# Binding the helix and strand edge of a YokE-like PH domain

A binder at this site has to cover a hydrophobic helix face bordered by basic side chains while also satisfying the backbone of an exposed strand edge. The target is a YokE-like PH domain-containing protein from an Acidobacteriota bacterium, and the binder is an 89-residue minibinder.

Target: MKAKALLGEFREAEFIGQVAGLRSTYYILRTDKHFILITQSGPLAGNFNLVTRRAVESVQRRFGGKKGLTSAEILKRSSAVKERFDVLRILYVLEAMKQATKRIAKPPARGFVFDLKKRR

Starting binder: DEEEELYEEILEALARFAEFFKPIFEEVSEAQAIELFIRIFQQTVEALARGEESASVVFEVRPEDDDEGSDEAVREALENLAEALASLD

The two are predicted to dock like this:
Amino acid sequence: MKAKALLGEFREAEFIGQVAGLRSTYYILRTDKHFILITQSGPLAGNFNLVTRRAVESVQRRFGGKKGLTSAEILKRSSAVKERFDVLRILYVLEAMKQATKRIAKPPARGFVFDLKKRR
Amino acid sequence: DEEEELYEEILEALARFAEFFKPIFEEVSEAQAIELFIRIFQQTVEALARGEESASVVFEVRPEDDDEGSDEAVREALENLAEALASLD
Repeated sequence: MKAKALLGEFREAEFIGQVAGLRSTYYILRTDKHFILITQSGPLAGNFNLVTRRAVESVQRRFGGKKGLTSAEILKRSSAVKERFDVLRILYVLEAMKQATKRIAKPPARGFVFDLKKRR
Repeated sequence: DEEEELYEEILEALARFAEFFKPIFEEVSEAQAIELFIRIFQQTVEALARGEESASVVFEVRPEDDDEGSDEAVREALENLAEALASLD
């Protein structure tokens, strides 16, 4: 990927929302070809993540309308995404776009369960 | 020339980065934000250049010293970034 194109994406980044993770808030921006997720793990520490819009659209297309999904289930059934944390980030992006909702799993299970809206 | 054009684009991208980054991290100085932008951007470019479809940068804001925070040091760091990016095809 050319560095100049990525600079253009940073210049065009648009904040689209924030979503609550289990321990932190994810701040989500949309660019031409990606989504940016920023989290704060401390006053001077955090995580910067970039995922492609194509990966988000693939998950939305394949799993849209399904309920009770976990990131592990989506990872197992998707060839386009190789890491569970990338799947979770994609789900947070979908939540920020109001294309998914989440709830805390009932104990003893941990984490989130997601319901994805049907793509029309 | 290409380096000068990239320098100006870097300044614009940095300004936008600061607009969305600083409200999240209120204790970060301007010099620290610039250093962080350089690191995040370079690591992201390197990951994407390797053909990865995602990038993940765990970051920690580094302590600022007097020389690093000067206007001249900041300009030099951004010019070095522009030179490094110009060498990437």

Nothing here comes from experiment: every structure and effect is predicted.

Initially, the binder's first two helices cover target Leu6, Leu7 and Phe10, and its strand pairs with the target backbone from Leu44 to Leu50. Each step edits the parent, the best design so far, and edits carry forward only if they improve on it. Residues belong to the binder unless marked as the target's.

## Step 1

V58H+V61M leaves predicted affinity about level. On the strand, Val58 only grazes target Gly46 and Asn47, whereas histidine hydrogen-bonds to both, with no evident benefit. Met61 keeps valine's backbone bond and packing with target Leu44.

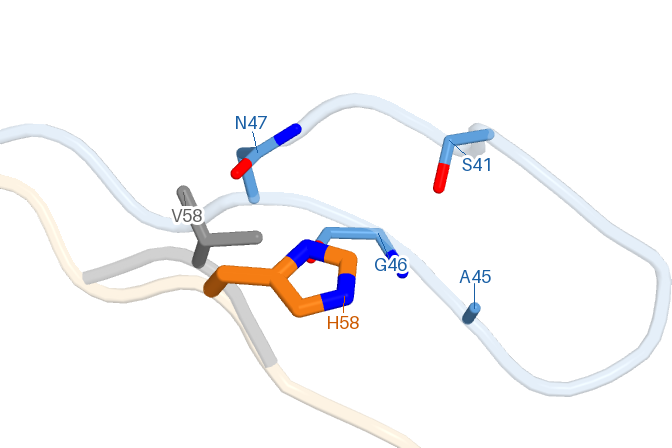
V58H beside target Gly46 and Asn47, with the old side chain gray, the new one orange and the target blue. Dashes in these pictures mark polar contacts in a single prediction; the discussion ignores those that don't recur across predictions.

## Step 2

With L6Y+E27R+F59Q, predicted affinity falls. Phe59 lies along target Ala45 to Phe48 and bonds to the Gly46 backbone; glutamine gives up both roles, the likeliest cost. Tyr6 shifts from target Lys4 to Leu7, the salt bridges to that lysine disappear, and loop residue Arg27 reaches target Leu44.

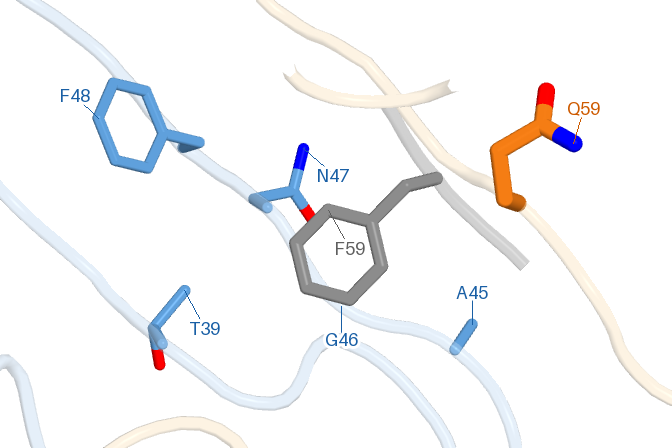
F59Q with target Ala45 to Phe48.

## Step 3

R16L+F37Y+F41R makes predicted affinity fall sharply. Phe41, on the second helix, covers target Ala3, Leu6, Leu7 and Phe10. Arginine finds a backbone hydrogen bond but covers less, and its charge probably suits this oily patch poorly. Leu16 loses arginine's bond to the target Ala13 backbone, while Tyr37 adds contact with target Leu7.

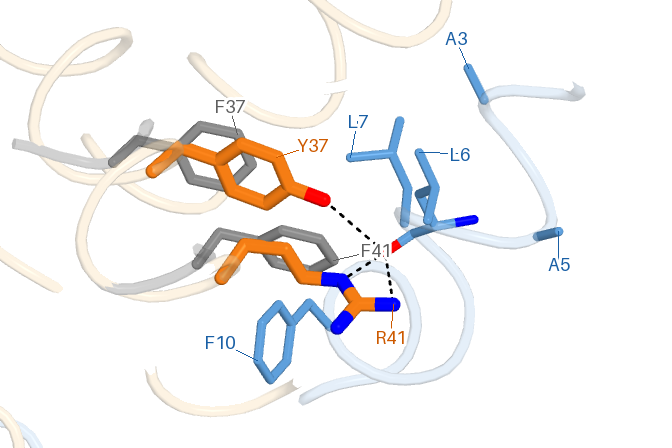
F41R and F37Y against target Ala3, Leu6, Leu7 and Phe10.

## Step 4

After E9T+E53I+A55N, predicted affinity falls a long way. Glu9 and Glu53 form salt bridges with target Lys4 and Arg54, and both are lost. Threonine's contact with target Leu7 and isoleucine's with target Thr52 and Val81 apparently cannot compensate. Asn55 keeps the backbone bond to target Leu50, but sets a polar side chain near that leucine.

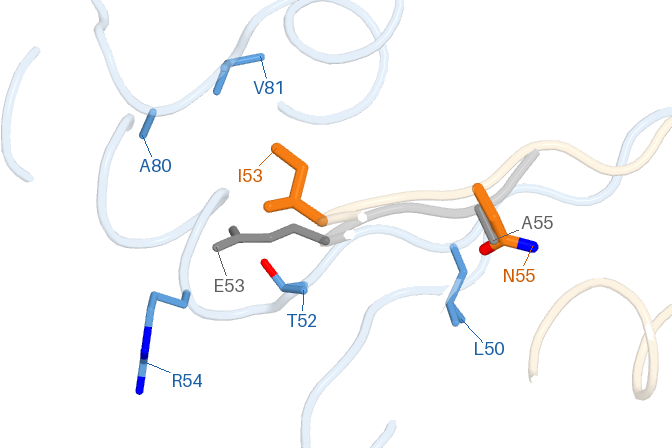
E53I and A55N near target Leu50, Thr52, Arg54 and Val81.

## Step 5

For L6V+F41I, predicted affinity falls. Both positions stay hydrophobic but shrink: Val6 no longer reaches target Lys4, and Ile41 retains target Leu6 and Phe10 while releasing Ala3 and Leu7. Hydrophobicity without reach seems insufficient.

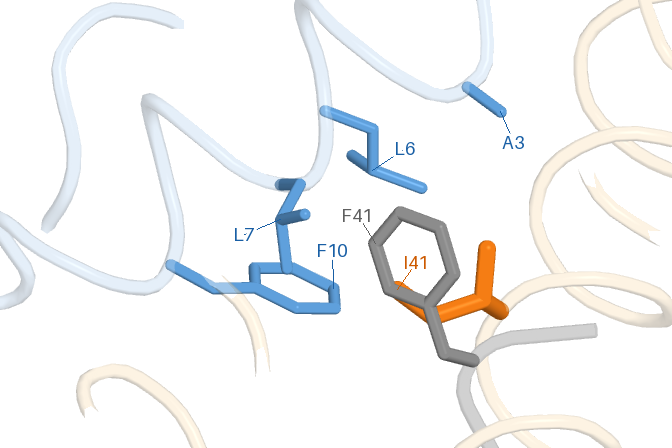
F41I facing target Ala3, Leu6, Leu7 and Phe10.

## Step 6

F20M+S54I+V61M barely moves predicted affinity. Met20, on the first helix, keeps phenylalanine's contacts with target Leu29 and Ile38, suggesting that a flexible hydrophobe can serve. Ile54 trades serine's hydrogen bond to target Asp86 for packing against it and target Ile90. Met61 behaves as before.

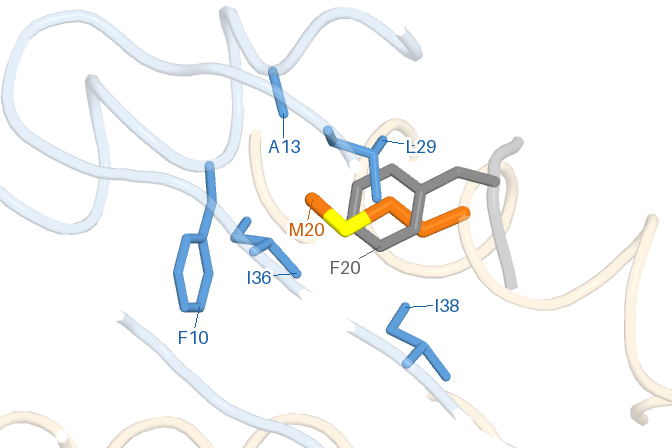
F20M among target Phe10, Leu29, Ile36 and Ile38.

## Step 7

With I40V+L48I+V61M, predicted affinity is essentially unchanged. On the second helix, Val40 keeps target Phe48 and adds Phe10, while Ile48 keeps target Leu6 and exchanges Met1 and Leu50 for His34. Met61 still holds target Leu44. These conservative swaps seem merely to redistribute packing.

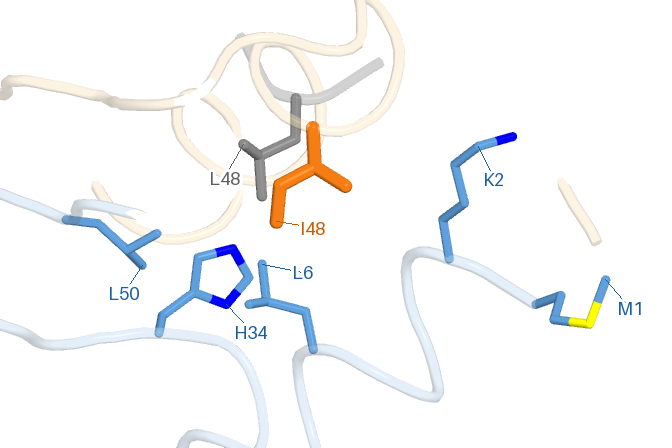
L48I near target Met1, Leu6, His34 and Leu50.

## Step 8

I10D+R16L sends predicted affinity falling steeply. Aspartate replaces the isoleucine resting on target Leu7, putting charge beside a hydrophobic surface. Leu16 hardly reaches target Arg11 and loses arginine's hold on target Phe10 and the Ala13 backbone. Either first-helix edit could be responsible.

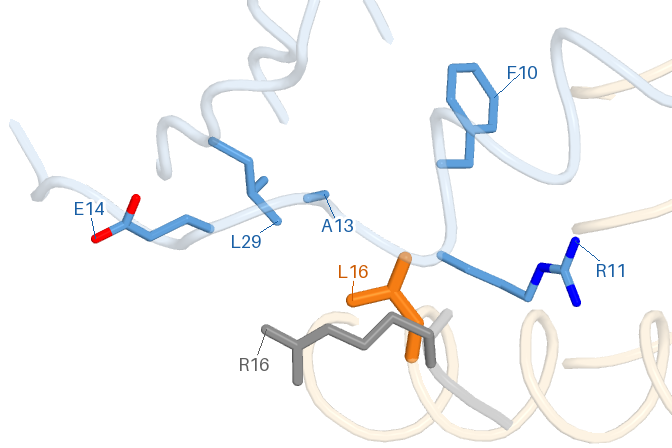
R16L beside target Phe10, Arg11 and Ala13.

## Step 9

Under F25M+V57A, predicted affinity falls. The Phe25 ring rests on target Gln40 and Ala45, but methionine finds no lasting contact from this loop. Ala57 keeps its backbone bond to target Phe48, although alanine generally supports a strand less well than valine.

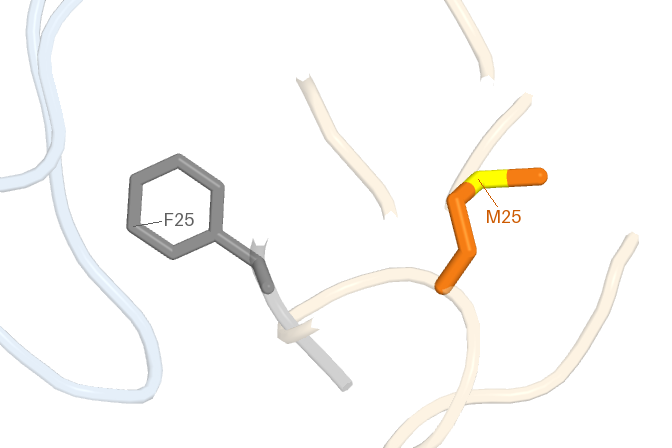
F25M with the old binder laid onto the new pose and no target residue close enough to draw.

## Step 10

With E26K+S54F, predicted affinity rises, and this becomes the parent. In the loop before the strand, Ser54 touches target Val51 and hydrogen-bonds to Asp86. Phenylalanine gives up that bond but spreads over target Val51, Thr52, Ala55 and Asp86, plausibly burying more surface than serine or isoleucine. Position 26 makes no lasting contact either way, though its charge reversal could contribute.

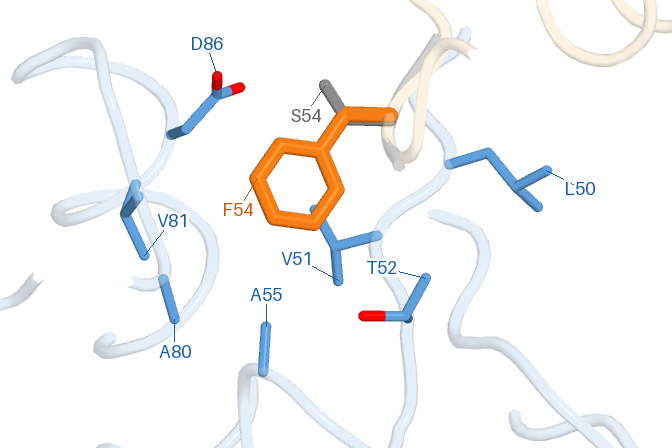
S54F with target Val51, Thr52, Ala55 and Asp86.

## Step 11

I38A+F54P makes predicted affinity fall. Proline abandons the surface covered by the Phe54 ring and only brushes target Leu50, which supports a role for that ring. Position 38 stays clear of the target, but shortening it might loosen the binder's own packing.

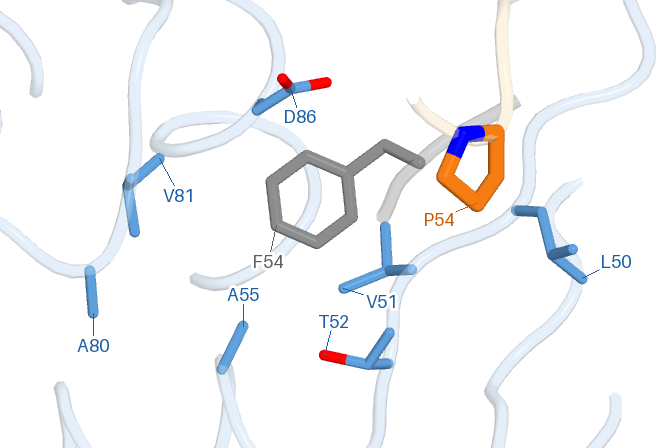
F54P near target Leu50, Val51, Thr52 and Asp86.

## Step 12

Following L6G+R16Q, predicted affinity falls heavily. Gly6 loses contact with target Lys4 and may destabilize the first helix. Gln16 still touches target Arg11 but, unlike the longer arginine, engages neither target Phe10 nor the Ala13 backbone.

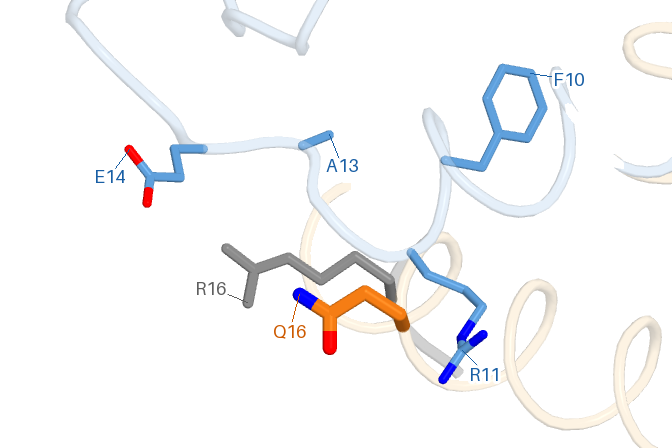
R16Q beside target Phe10, Arg11 and Ala13.

## Step 13

A55V+V61A+A84T brings a rise in predicted affinity and becomes the parent, retaining E26K+S54F. Val55 keeps alanine's backbone bond to target Leu50, packs against that leucine and adds a bond to target Asn49. Being hydrophobic and strand-favoring, valine plausibly fits where asparagine may not, though it is not tested alone. Ala61 preserves the contacts with target Leu44, and position 84 remains off the interface.

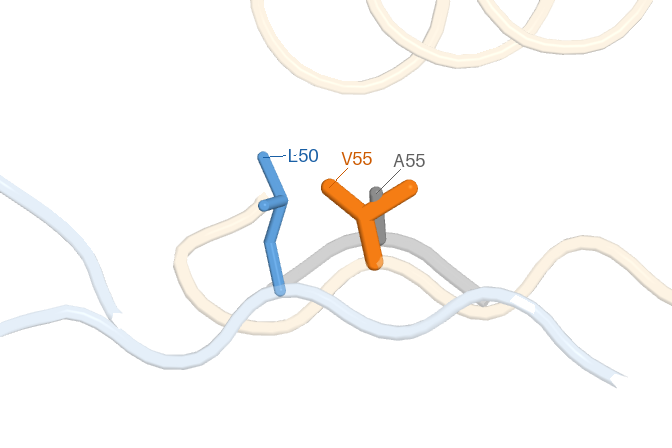
A55V next to target Leu50.

## Step 14

With P23F+F41H, predicted affinity falls. Phe23 reaches target Tyr27, which proline does not. His41 keeps phenylalanine's neighbors and bonds to the target Ala3 backbone, but burying a polar ring there is probably costly. Glu9 also loses its salt bridge to target Lys4.

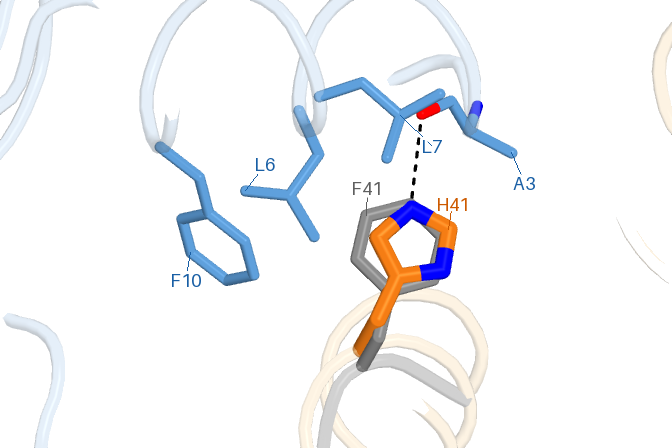
F41H against target Ala3, Leu6, Leu7 and Phe10.

## Step 15

E5Y+A61M gives a fall in predicted affinity. Tyr5 packs against target Lys4, which glutamate only grazes in this parent, and the Glu9 bridge to that lysine disappears. Met61 keeps alanine's contacts with target Leu44. Since methionine seemed harmless earlier, suspicion rests more on the tyrosine.

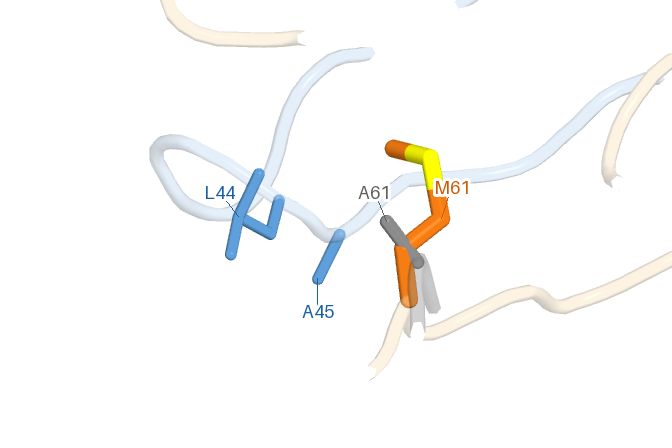
A61M beside target Leu44 and Ala45.

## Step 16

After R16D+F17I+F41H, predicted affinity falls markedly. Asp16 forms a salt bridge with target Arg11 but loses target Phe10 and the Ala13 backbone bond. Ile17 still touches target Phe10 and adds Arg11, while His41 again brings polarity to the helix face. Altering so much around that target ring at once may explain the large loss.

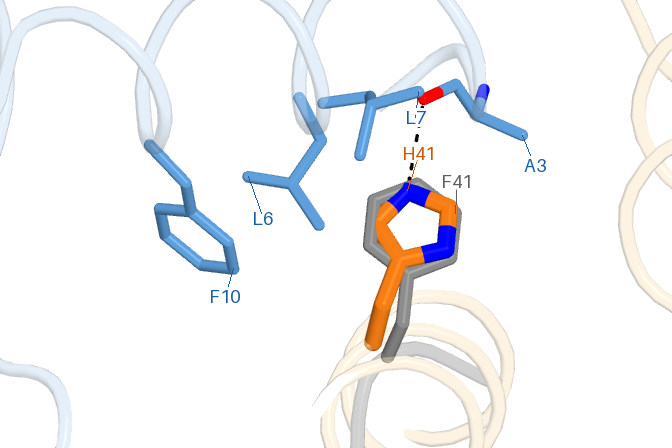
F41H with target Ala3, Leu6, Leu7 and Phe10.

## Step 17

For F37W+F41H+L85I, the fall in predicted affinity is large. Trp37 extends from target Phe10 to Phe48, His41 bonds to the backbone of target Ala3 and Leu7, and Ile85 adds target Lys4 to its Ala3 contact. Yet Arg16 leaves target Phe10 and Phe20 leaves target Ile38, so the bulkier tryptophan may disturb the fit, compounding histidine's polarity.

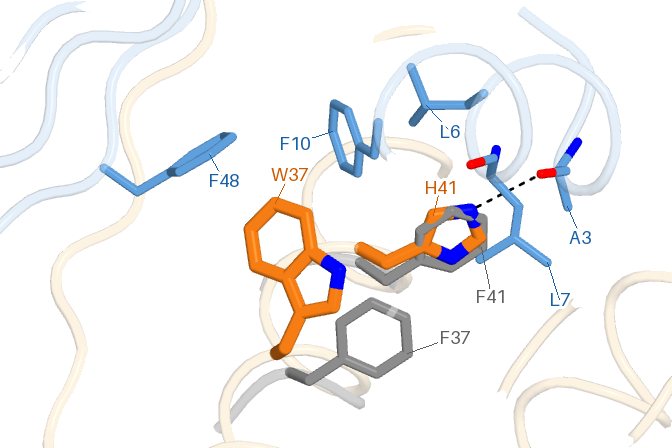
F41H and F37W around target Leu6, Leu7, Phe10 and Phe48.

## Step 18

With R16D+F20K, predicted affinity falls. Asp16 again trades arginine's contacts for a bridge to target Arg11. Lys20 bonds to the backbone of target Arg11 and Ala13 and keeps target Leu29, but releases Ile38. Unlike methionine, it brings charge to this hydrophobic patch, a likely penalty.

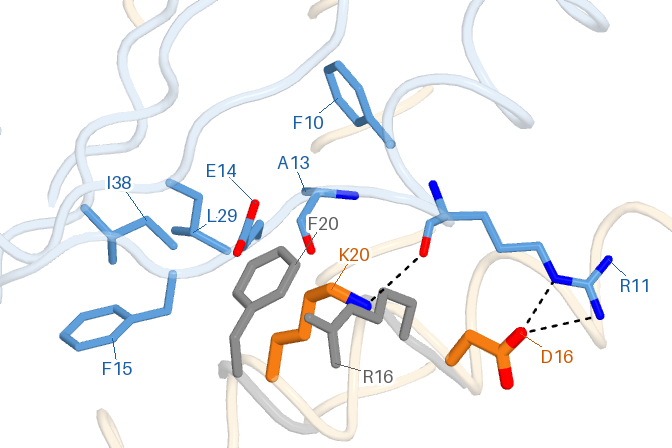
F20K and R16D near target Arg11, Ala13, Leu29 and Ile38.

## Step 19

E30I+V58S leaves predicted affinity much as it is. Position 30 has no lasting target contact before or after. Ser58 hydrogen-bonds to target Asn47, which valine only brushes, while the bonds from Ser56 and Val57 to that residue are lost.

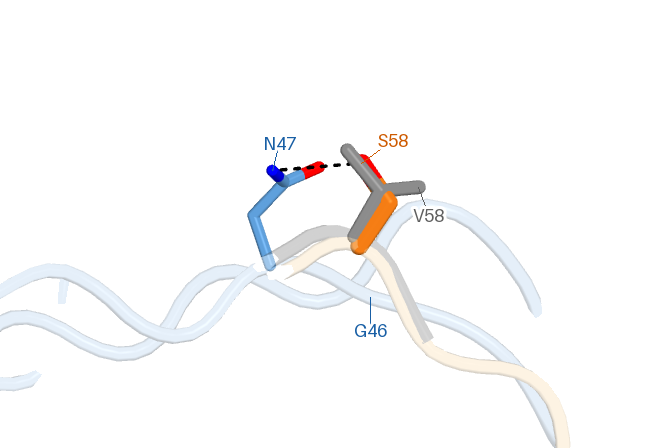
V58S beside target Gly46 and Asn47.

## The final design

The best design comes from step 13 and carries E26K+S54F+A55V+V61A+A84T. Its interface is confidently modelled, and its predicted affinity is far above that of the start.

Final binder: DEEEELYEEILEALARFAEFFKPIFKEVSEAQAIELFIRIFQQTVEALARGEEFVSVVFEARPEDDDEGSDEAVREALENLAETLASLD

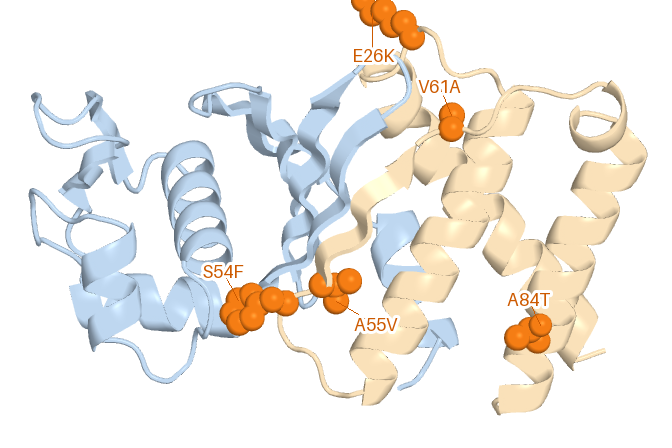
The final complex, target pale blue and binder pale orange, with side chains that differ from the start as orange spheres.

## What this target wants

Edits always come in groups, so preferences at single positions are inferences. On the target's helix, the predictions favor hydrophobic cover from Phe41, Phe37, Phe17 and Ile10, with Leu6 and Glu9 meeting target Lys4. They also favor Arg16, which lies across target Phe10 and Arg11 and bonds to the backbone beyond. Every design that replaces Leu6, Arg16 or Phe41 fares worse.

On the target's sheet, the predictions favor a large hydrophobe at 20, aromatic rings at 25 and 59, and unbroken backbone pairing through 55, 57, 59 and 61. The gains come with phenylalanine at 54 and valine at 55, around target Leu50 and Val51. Positions 58 and 61 appear tolerant.

The changes to avoid are polar or charged groups at 10, 20, 41 and 59, smaller side chains at 6, 16 and 41, and proline at 54. In these models, a new hydrogen bond or salt bridge seldom makes up for lost hydrophobic packing.